Substitutions in a minibinder against a MarR family regulator

A glycine in one of the target's helices, surrounded by larger side chains, left a hollow in the surface studied here. The target was a MarR family winged helix-turn-helix transcriptional regulator from Actinomycetes, and the binder was a 71-residue, three-helix minibinder. All structures and binding outcomes were predicted from modeled complexes, not measured.

Target sequence: MVDLDMTASEINALGNLADGQSRTVSQVAALIGARPTTLTSVLDRLDKRELITRVTRAGDRRSVLIELTDTGRATADAIRRTLADLESRTLGDLPPEVVAGFYTVLDALIEDNR

Starting binder sequence: SMEIEEAKEELLEKVDKAPVSEEIKRGMKSIVVAIAEEKIEAGKTKEEYLAKAGENLRFYLQVNLWEALNQ

Modelled complex:
Amino acid sequence: MVDLDMTASEINALGNLADGQSRTVSQVAALIGARPTTLTSVLDRLDKRELITRVTRAGDRRSVLIELTDTGRATADAIRRTLADLESRTLGDLPPEVVAGFYTVLDALIEDNR
Amino acid sequence: SMEIEEAKEELLEKVDKAPVSEEIKRGMKSIVVAIAEEKIEAGKTKEEYLAKAGENLRFYLQVNLWEALNQ
Repeated sequence: MVDLDMTASEINALGNLADGQSRTVSQVAALIGARPTTLTSVLDRLDKRELITRVTRAGDRRSVLIELTDTGRATADAIRRTLADLESRTLGDLPPEVVAGFYTVLDALIEDNR
Repeated sequence: SMEIEEAKEELLEKVDKAPVSEEIKRGMKSIVVAIAEEKIEAGKTKEEYLAKAGENLRFYLQVNLWEALNQ
């Protein structure tokens, strides 16, 4: 078991913000597949930990954008490495049919577009 | 871009048929749509869209795997 000292929602948000794009709360919710009603508290906790920041566009206080801090980017990178390692180690110990199901979903969604 | 829109619709159909829960499908569909909107606005290619969508869907499934193992 790998302990990241974070909830799945927090991990999901940080990992997906690592591409450097600034996004509204609604865009973050959509991007991570989260329900909007739960995301606000997730972002508040990440903000308190100084992993994200809320930025307004110049002259437009109604457009609040979510960005990673430098610490947030480092944390997100560590999360991505940790989960990639977990996938590799864990899938090797699971029954072959479970592993095939996981990669069948990924392959079906990606490979057929070539 | 019409190419991205067509790729998006094909991905949504594949997600709908995936052997995962309805809650995971909902999340995957949200990701597919959100990335399409971003890549269309940015003027990206179909290939760039599919690469990003695949990356984000893989991460989403990894997080769900992690969560299941930590229960």

The binder's third helix set Phe59 against that glycine, the target's Gly15, and Trp66 among the target's nonpolar side chains nearby. Its second helix lay along the target's Ala30 and Leu31, and its first against the target's Leu109. Each design was compared with the baseline, meaning the best binder so far.

The first design combined E23Y, L50T and W66I, and showed reduced predicted binding. No reliable pose emerged. The binder's Glu23 and Leu50 had made little or no contact, whereas its Trp66 had hydrogen-bonded to the backbone of the target's Val2 and packed against Leu4, Ala8, Ile11, Leu83 and Leu86. Isoleucine is smaller and lacks the indole NH, making W66I the likeliest cause, though it was not tested alone.

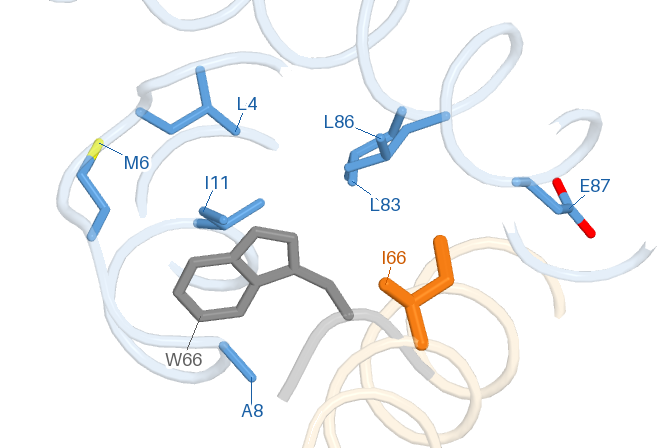
W66I near the target's Leu4, Ile11, Leu83 and Leu86, with the old side chain gray, the new one orange and target residues blue. Here and below, any dashes link polar atoms that lie close in one sampled model; a bond that most other predictions lack is treated as absent in the text.

With F59N, the model suggested that the binder held the target less strongly than the baseline did. The phenyl ring had nestled among the target's Ile11, Asn12, Gly15, Ile79, Arg80 and Leu83, while asparagine only grazed this pocket. The binder's Trp66 also lost its contacts with the target's Val2 and Leu4. A small polar side chain probably left the hollow underfilled.

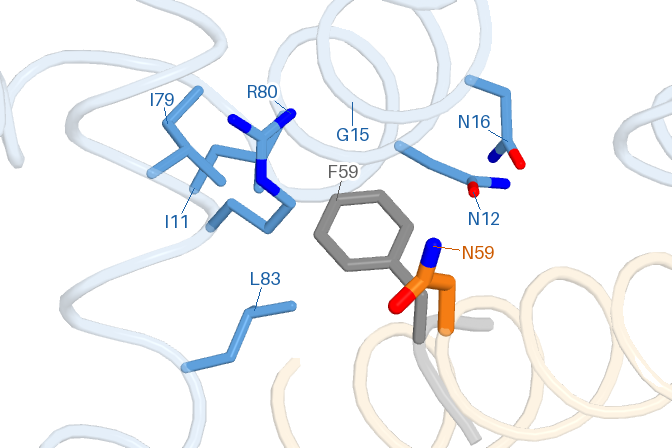
F59N near the target's Asn12, Gly15, Ile79 and Leu83.

Together, E23D, F59L and V63R were predicted to be highly detrimental, and gave no dependable pose. Leucine removed the aromatic ring from the pocket, and arginine brought a long, charged side chain to where the binder's Val63 had fitted against the target's Ala8 and Asn12. Either could have disrupted the third helix's fit.

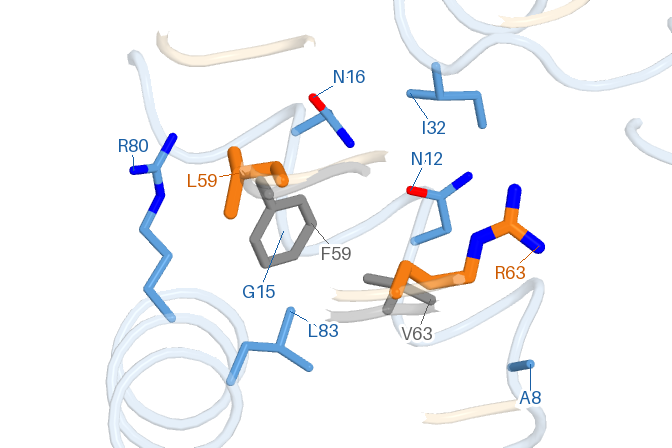
F59L and V63R near the target's Ala8, Asn12, Gly15 and Leu83.

R26E, in the second helix, was expected to leave the binder about as able to bind as before. The arginine had hydrogen-bonded to the backbone of the target's Gly33 but also sat near the like charge of its Arg35. Glutamate made no lasting contact, so a lost bond and a relieved repulsion may have canceled out.

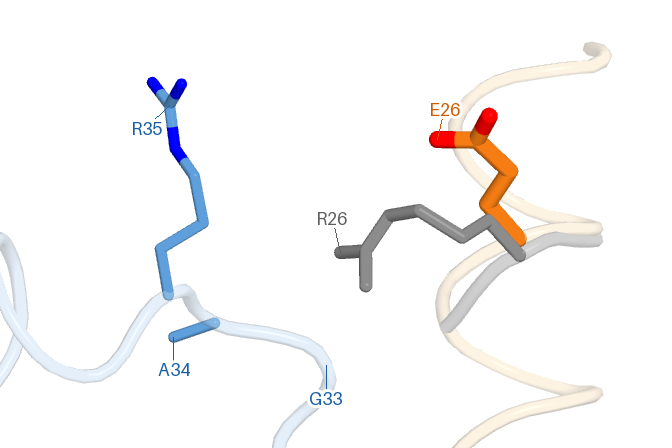
R26E near the target's Gly33, Ala34 and Arg35.

For E38T, further along that helix, the computed verdict was a roughly equivalent binder. Threonine gave up the salt bridge to the target's Arg23, but the binder's Glu41 formed one instead. A neighboring acid may thus have covered the loss.

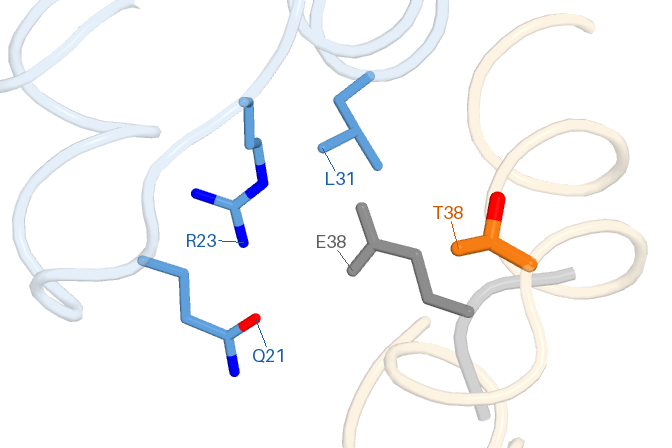
E38T near the target's Gln21, Arg23 and Leu31.

The K52Y design showed essentially unchanged binding in the model. Early in the third helix, the lysine's salt bridge to the target's Asp19 gave way to hydrogen bonds from tyrosine to Asp19 and Arg23. This polar loop apparently accepted either kind of partner, and the starting binder remained the baseline.

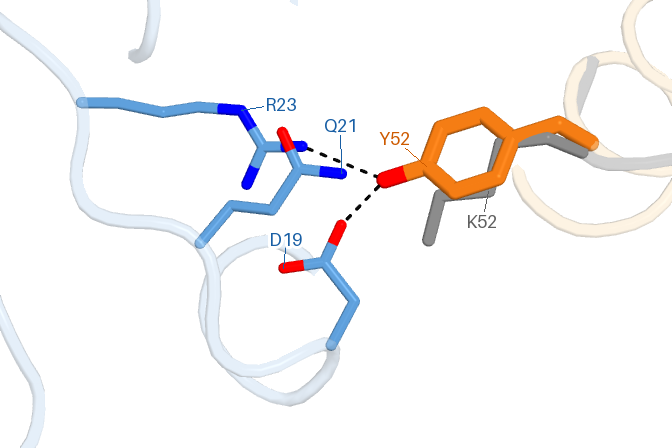
K52Y near the target's Asp19, Gln21 and Arg23.

The design carrying A34V and E55D seemed, by prediction, to bind more strongly than the baseline. In the second helix, valine kept the alanine's contact with the target's Ala30 and also reached Leu31. In the third, aspartate formed a salt bridge with the target's Arg80, which the longer glutamate had only brushed. Either the added packing or the charge pair could have helped, and both substitutions entered the baseline.

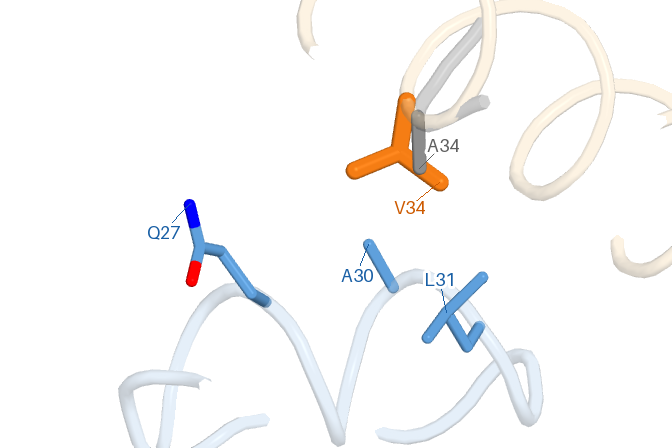
A34V near the target's Gln27, Ala30 and Leu31.

Pairing E38L with F59W was computed to be very harmful, and the binder could not be placed with confidence. Leucine could not pair with the target's Arg23, but E38T had suggested that this bridge was dispensable. Suspicion therefore fell on tryptophan, which may have been too bulky for the pocket over the target's Gly15.

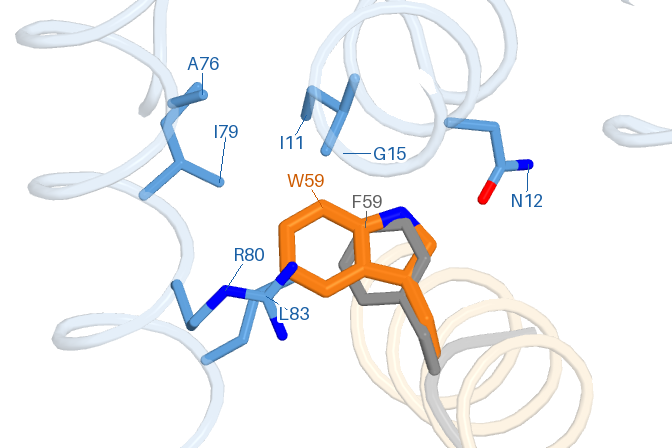
F59W near the target's Ile11, Gly15, Ile79 and Leu83.

E38N with V63A was predicted to leave the binder far less able to bind. Again there was no trustworthy pose. In this baseline the binder's Val63 touched the target's Ala8, Ile11, Asn12 and Leu83, and alanine would probably have left a gap there. The simultaneous loss of the bridge to the target's Arg23 kept that explanation tentative.

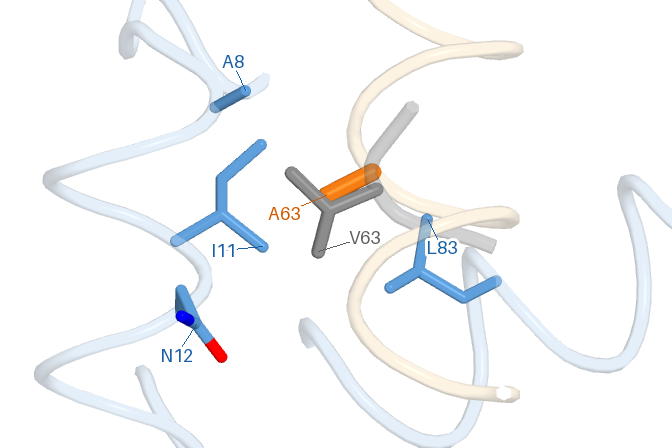
V63A near the target's Ala8, Ile11, Asn12 and Leu83.

For D55W with N56Q, both in the third helix, the modeled verdict was a severely impaired binder. Glutamine gained a hydrogen bond to the target's Asn16, while tryptophan merely lay against its Arg80, where aspartate had paired with the charge. The binder's Lys52 also came close to that arginine. Trading an attraction for a repulsion plausibly outweighed the new bond.

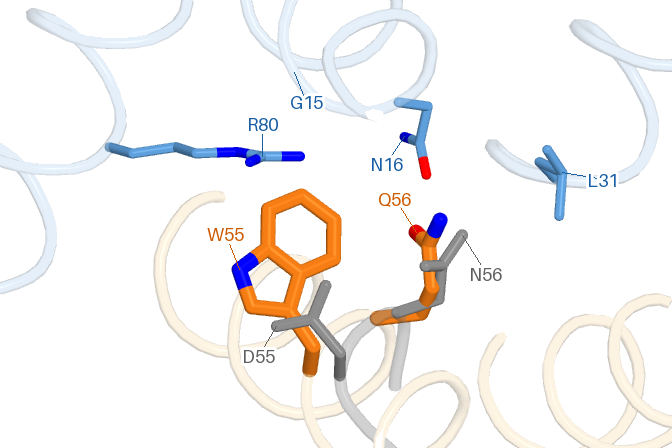
D55W and N56Q near the target's Asn16, Leu31 and Arg80.

The combination of E38N, R58H and L69Y showed weaker predicted binding. Asparagine lost the bridge to the target's Arg23, although the binder's Glu41 again stepped in. Histidine reduced the salt bridge with the target's Glu87 to a hydrogen bond. At the end of the third helix, tyrosine kept the leucine's contacts and added the target's Val2 and Thr90, but this broader packing evidently did not offset the other changes.

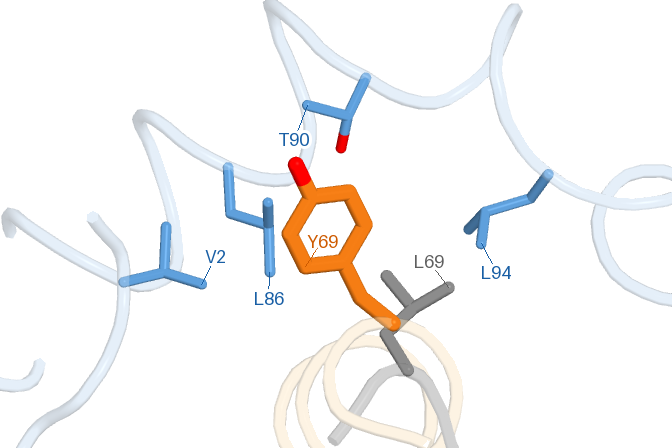
L69Y near the target's Val2, Leu86, Thr90 and Leu94.

With I31V, the model indicated tighter binding than the baseline's. Both side chains packed from the second helix against the target's Leu31, but with valine the binder's Val34 reached the target's Gln27, Glu38 hydrogen-bonded to its Gln21, and Phe59 touched its Asn16. Removing one methyl group may have let the helix settle closer. I31V was carried forward.

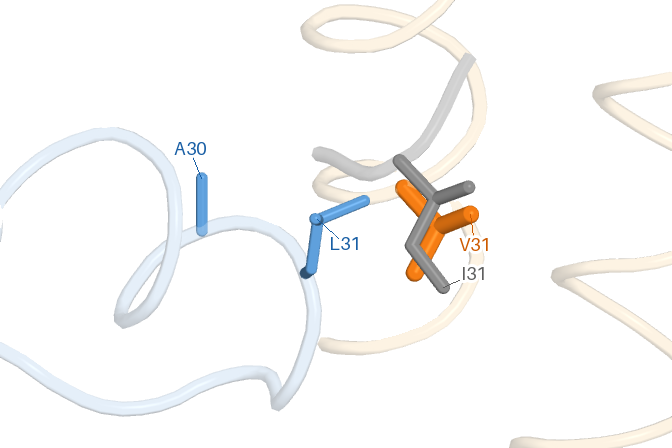
I31V near the target's Ala30 and Leu31.

E48Q, G54D and N56S, all in the third helix, were together predicted to be beneficial. Position 48 stayed clear of the target, and serine gave up a hydrogen bond to the target's Asn16. Aspartate packed against the target's Leu109, where glycine had offered no side chain. Replacing a flexible glycine may also have steadied the helix, though no substitution was isolated. All three joined the baseline.

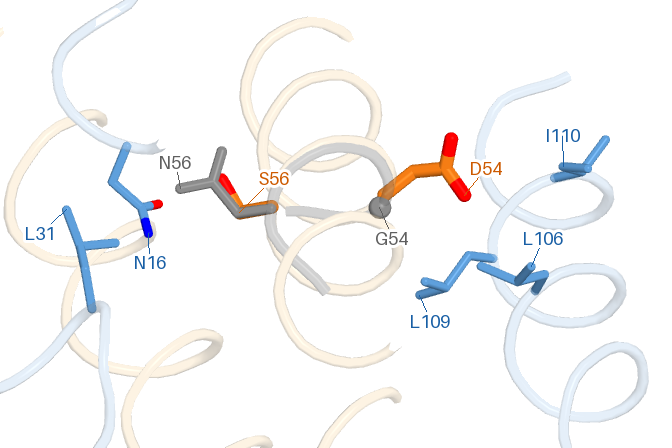
G54D and N56S near the target's Asn16, Leu109 and Ile110.

F59Q was expected to leave the binder much less able to bind. Glutamine hydrogen-bonded to the target's Asn12 and Arg80 but lost the ring's packing against Ile79 and Leu83. As with F59N, the binder's Trp66 let go of the target's Val2 and Leu4. Polar bonds appeared to be a poor exchange for filling this pocket.

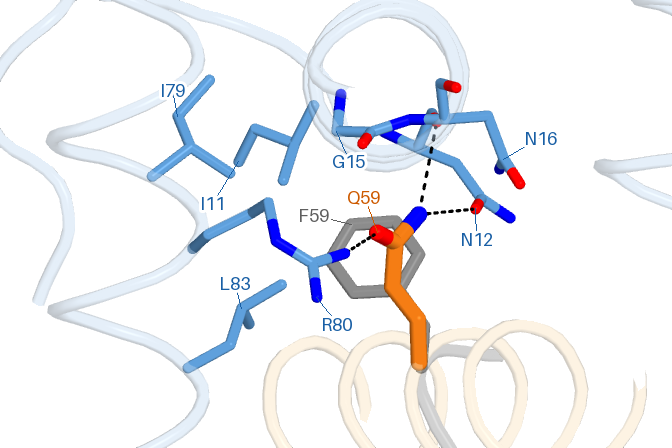
F59Q near the target's Asn12, Gly15, Arg80 and Leu83.

For R58H, Q62N and L69K, the predicted verdict was a weaker binder. Histidine and asparagine each hydrogen-bonded to the target's Glu87, but the salt bridge was gone. Lysine kept contact with the target's Leu86 while losing Met1 and Thr90. Both designs containing R58H fell short, which hinted that the arginine mattered without isolating its effect.

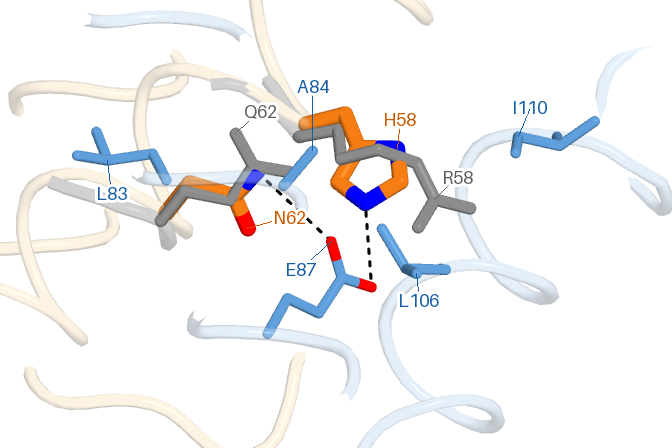
R58H and Q62N near the target's Leu83, Glu87 and Leu106.

The design with L11W and A53G showed greatly reduced binding in the model, and its pose shifted. In the first helix, leucine had rested on the target's Leu109, whereas tryptophan lay against Gly101, Phe102 and Val105. The second helix lost contacts with the target's Gln27, Ala30 and Leu31. The large ring may have displaced the binder, or glycine, which made no contact, may have loosened the third helix.

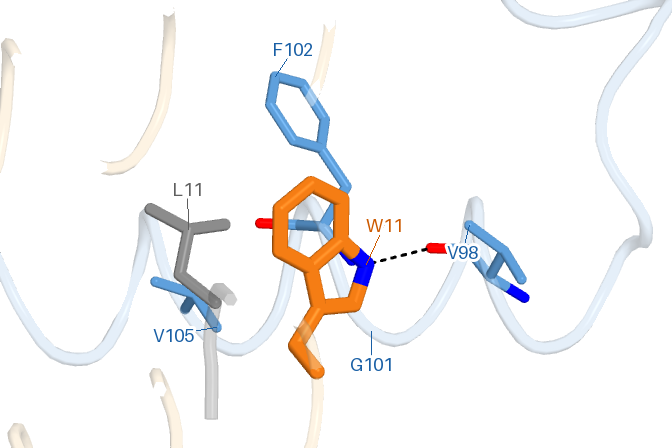
L11W near the target's Val98, Gly101, Phe102 and Val105, with the old binder laid onto the new pose.

With K14A and D55G, the computed binding seemed far weaker than the baseline's. The first helix lost its packing on the target's Ala108 and its salt bridge to Asp112, while the third lost its bridge to the target's Arg80. Removing these charge pairs, and placing a glycine within a helix, could each have contributed.

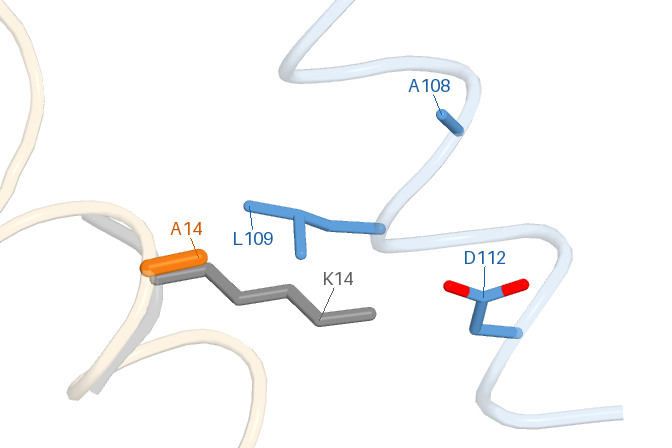
K14A near the target's Ala108, Leu109 and Asp112.

E47L, near the start of the third helix, was predicted to be strongly detrimental and yielded no credible pose. The glutamate had only skimmed the target's Asn113, so the contacts did not explain this result.

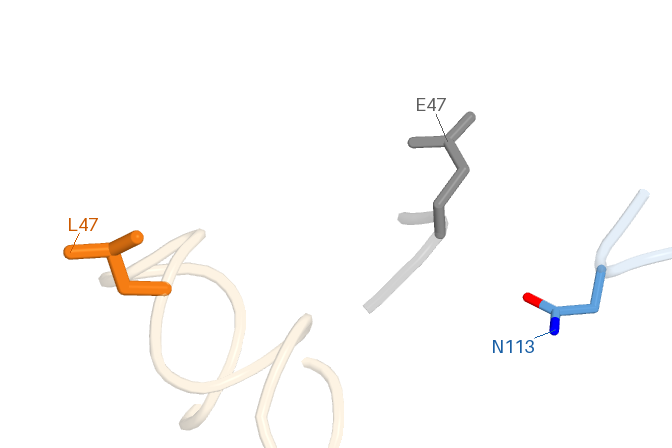
E47L near the target's Asn113, with the variant laid onto the earlier design's pose.

E47M, D54N and F59L together were expected to leave the binder less able to bind. Methionine made no stable contact, and asparagine only grazed the target's Leu109. Leucine still touched the target's Gly15 and Asn16 but no longer reached Asn12, Ile79, Arg80 or Leu83. This fitted the idea of an underfilled pocket, although the other substitutions may have shared the blame.

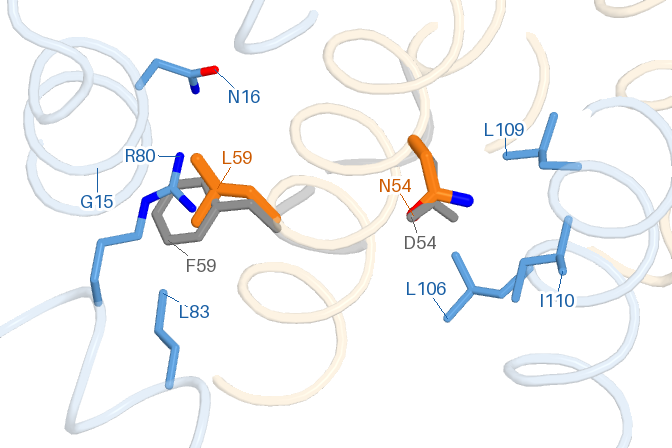
F59L and D54N near the target's Gly15, Asn16, Leu83 and Leu109.

The best design overall carried I31V, A34V, E48Q, G54D, E55D and N56S. It was predicted to bind far better than the starting binder, with a confidently modeled interface.

Final binder sequence: SMEIEEAKEELLEKVDKAPVSEEIKRGMKSVVVVIAEEKIEAGKTKEQYLAKADDSLRFYLQVNLWEALNQ

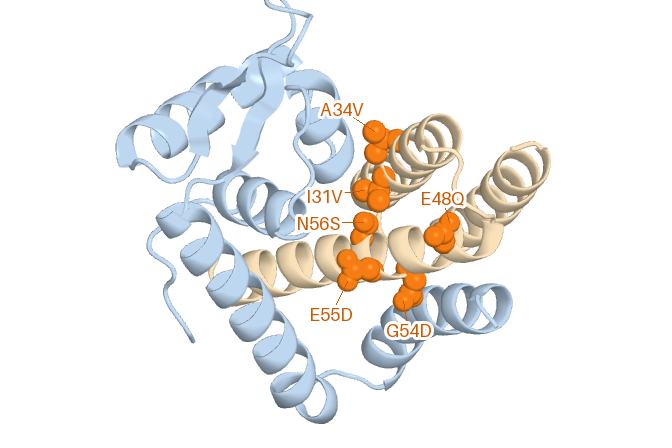
The whole final complex, with the target pale blue, the binder pale orange and the side chains that differ from the start as orange spheres.

For this target, the predictions favored a closely fitted nonpolar core on the binder's third helix. The clearest preference was for Phe59 in the pocket lined by the target's Gly15, Ile79 and Leu83, where both polar replacements did poorly. With less direct support, they favored the binder's Trp66 among the target's Leu4, Ile11 and Leu86, and Val63 against its Ala8 and Asn12. Compact valines at binder positions 31 and 34 suited the target's Leu31, while the binder's Leu11 and Asp54 rested on the target's Leu109.

Around that core, the predictions favored complementary charges, though these were only changed in combination: the binder's Asp55 with the target's Arg80, Arg58 with its Glu87, and Lys14 with its Asp112. Binder positions 26, 38 and 52 each tolerated a substitution. The models argued against resizing the core side chains, trading their packing for hydrogen bonds, adding glycine to the third helix, or assuming that a residue with little contact, such as the binder's Glu47, was free to change.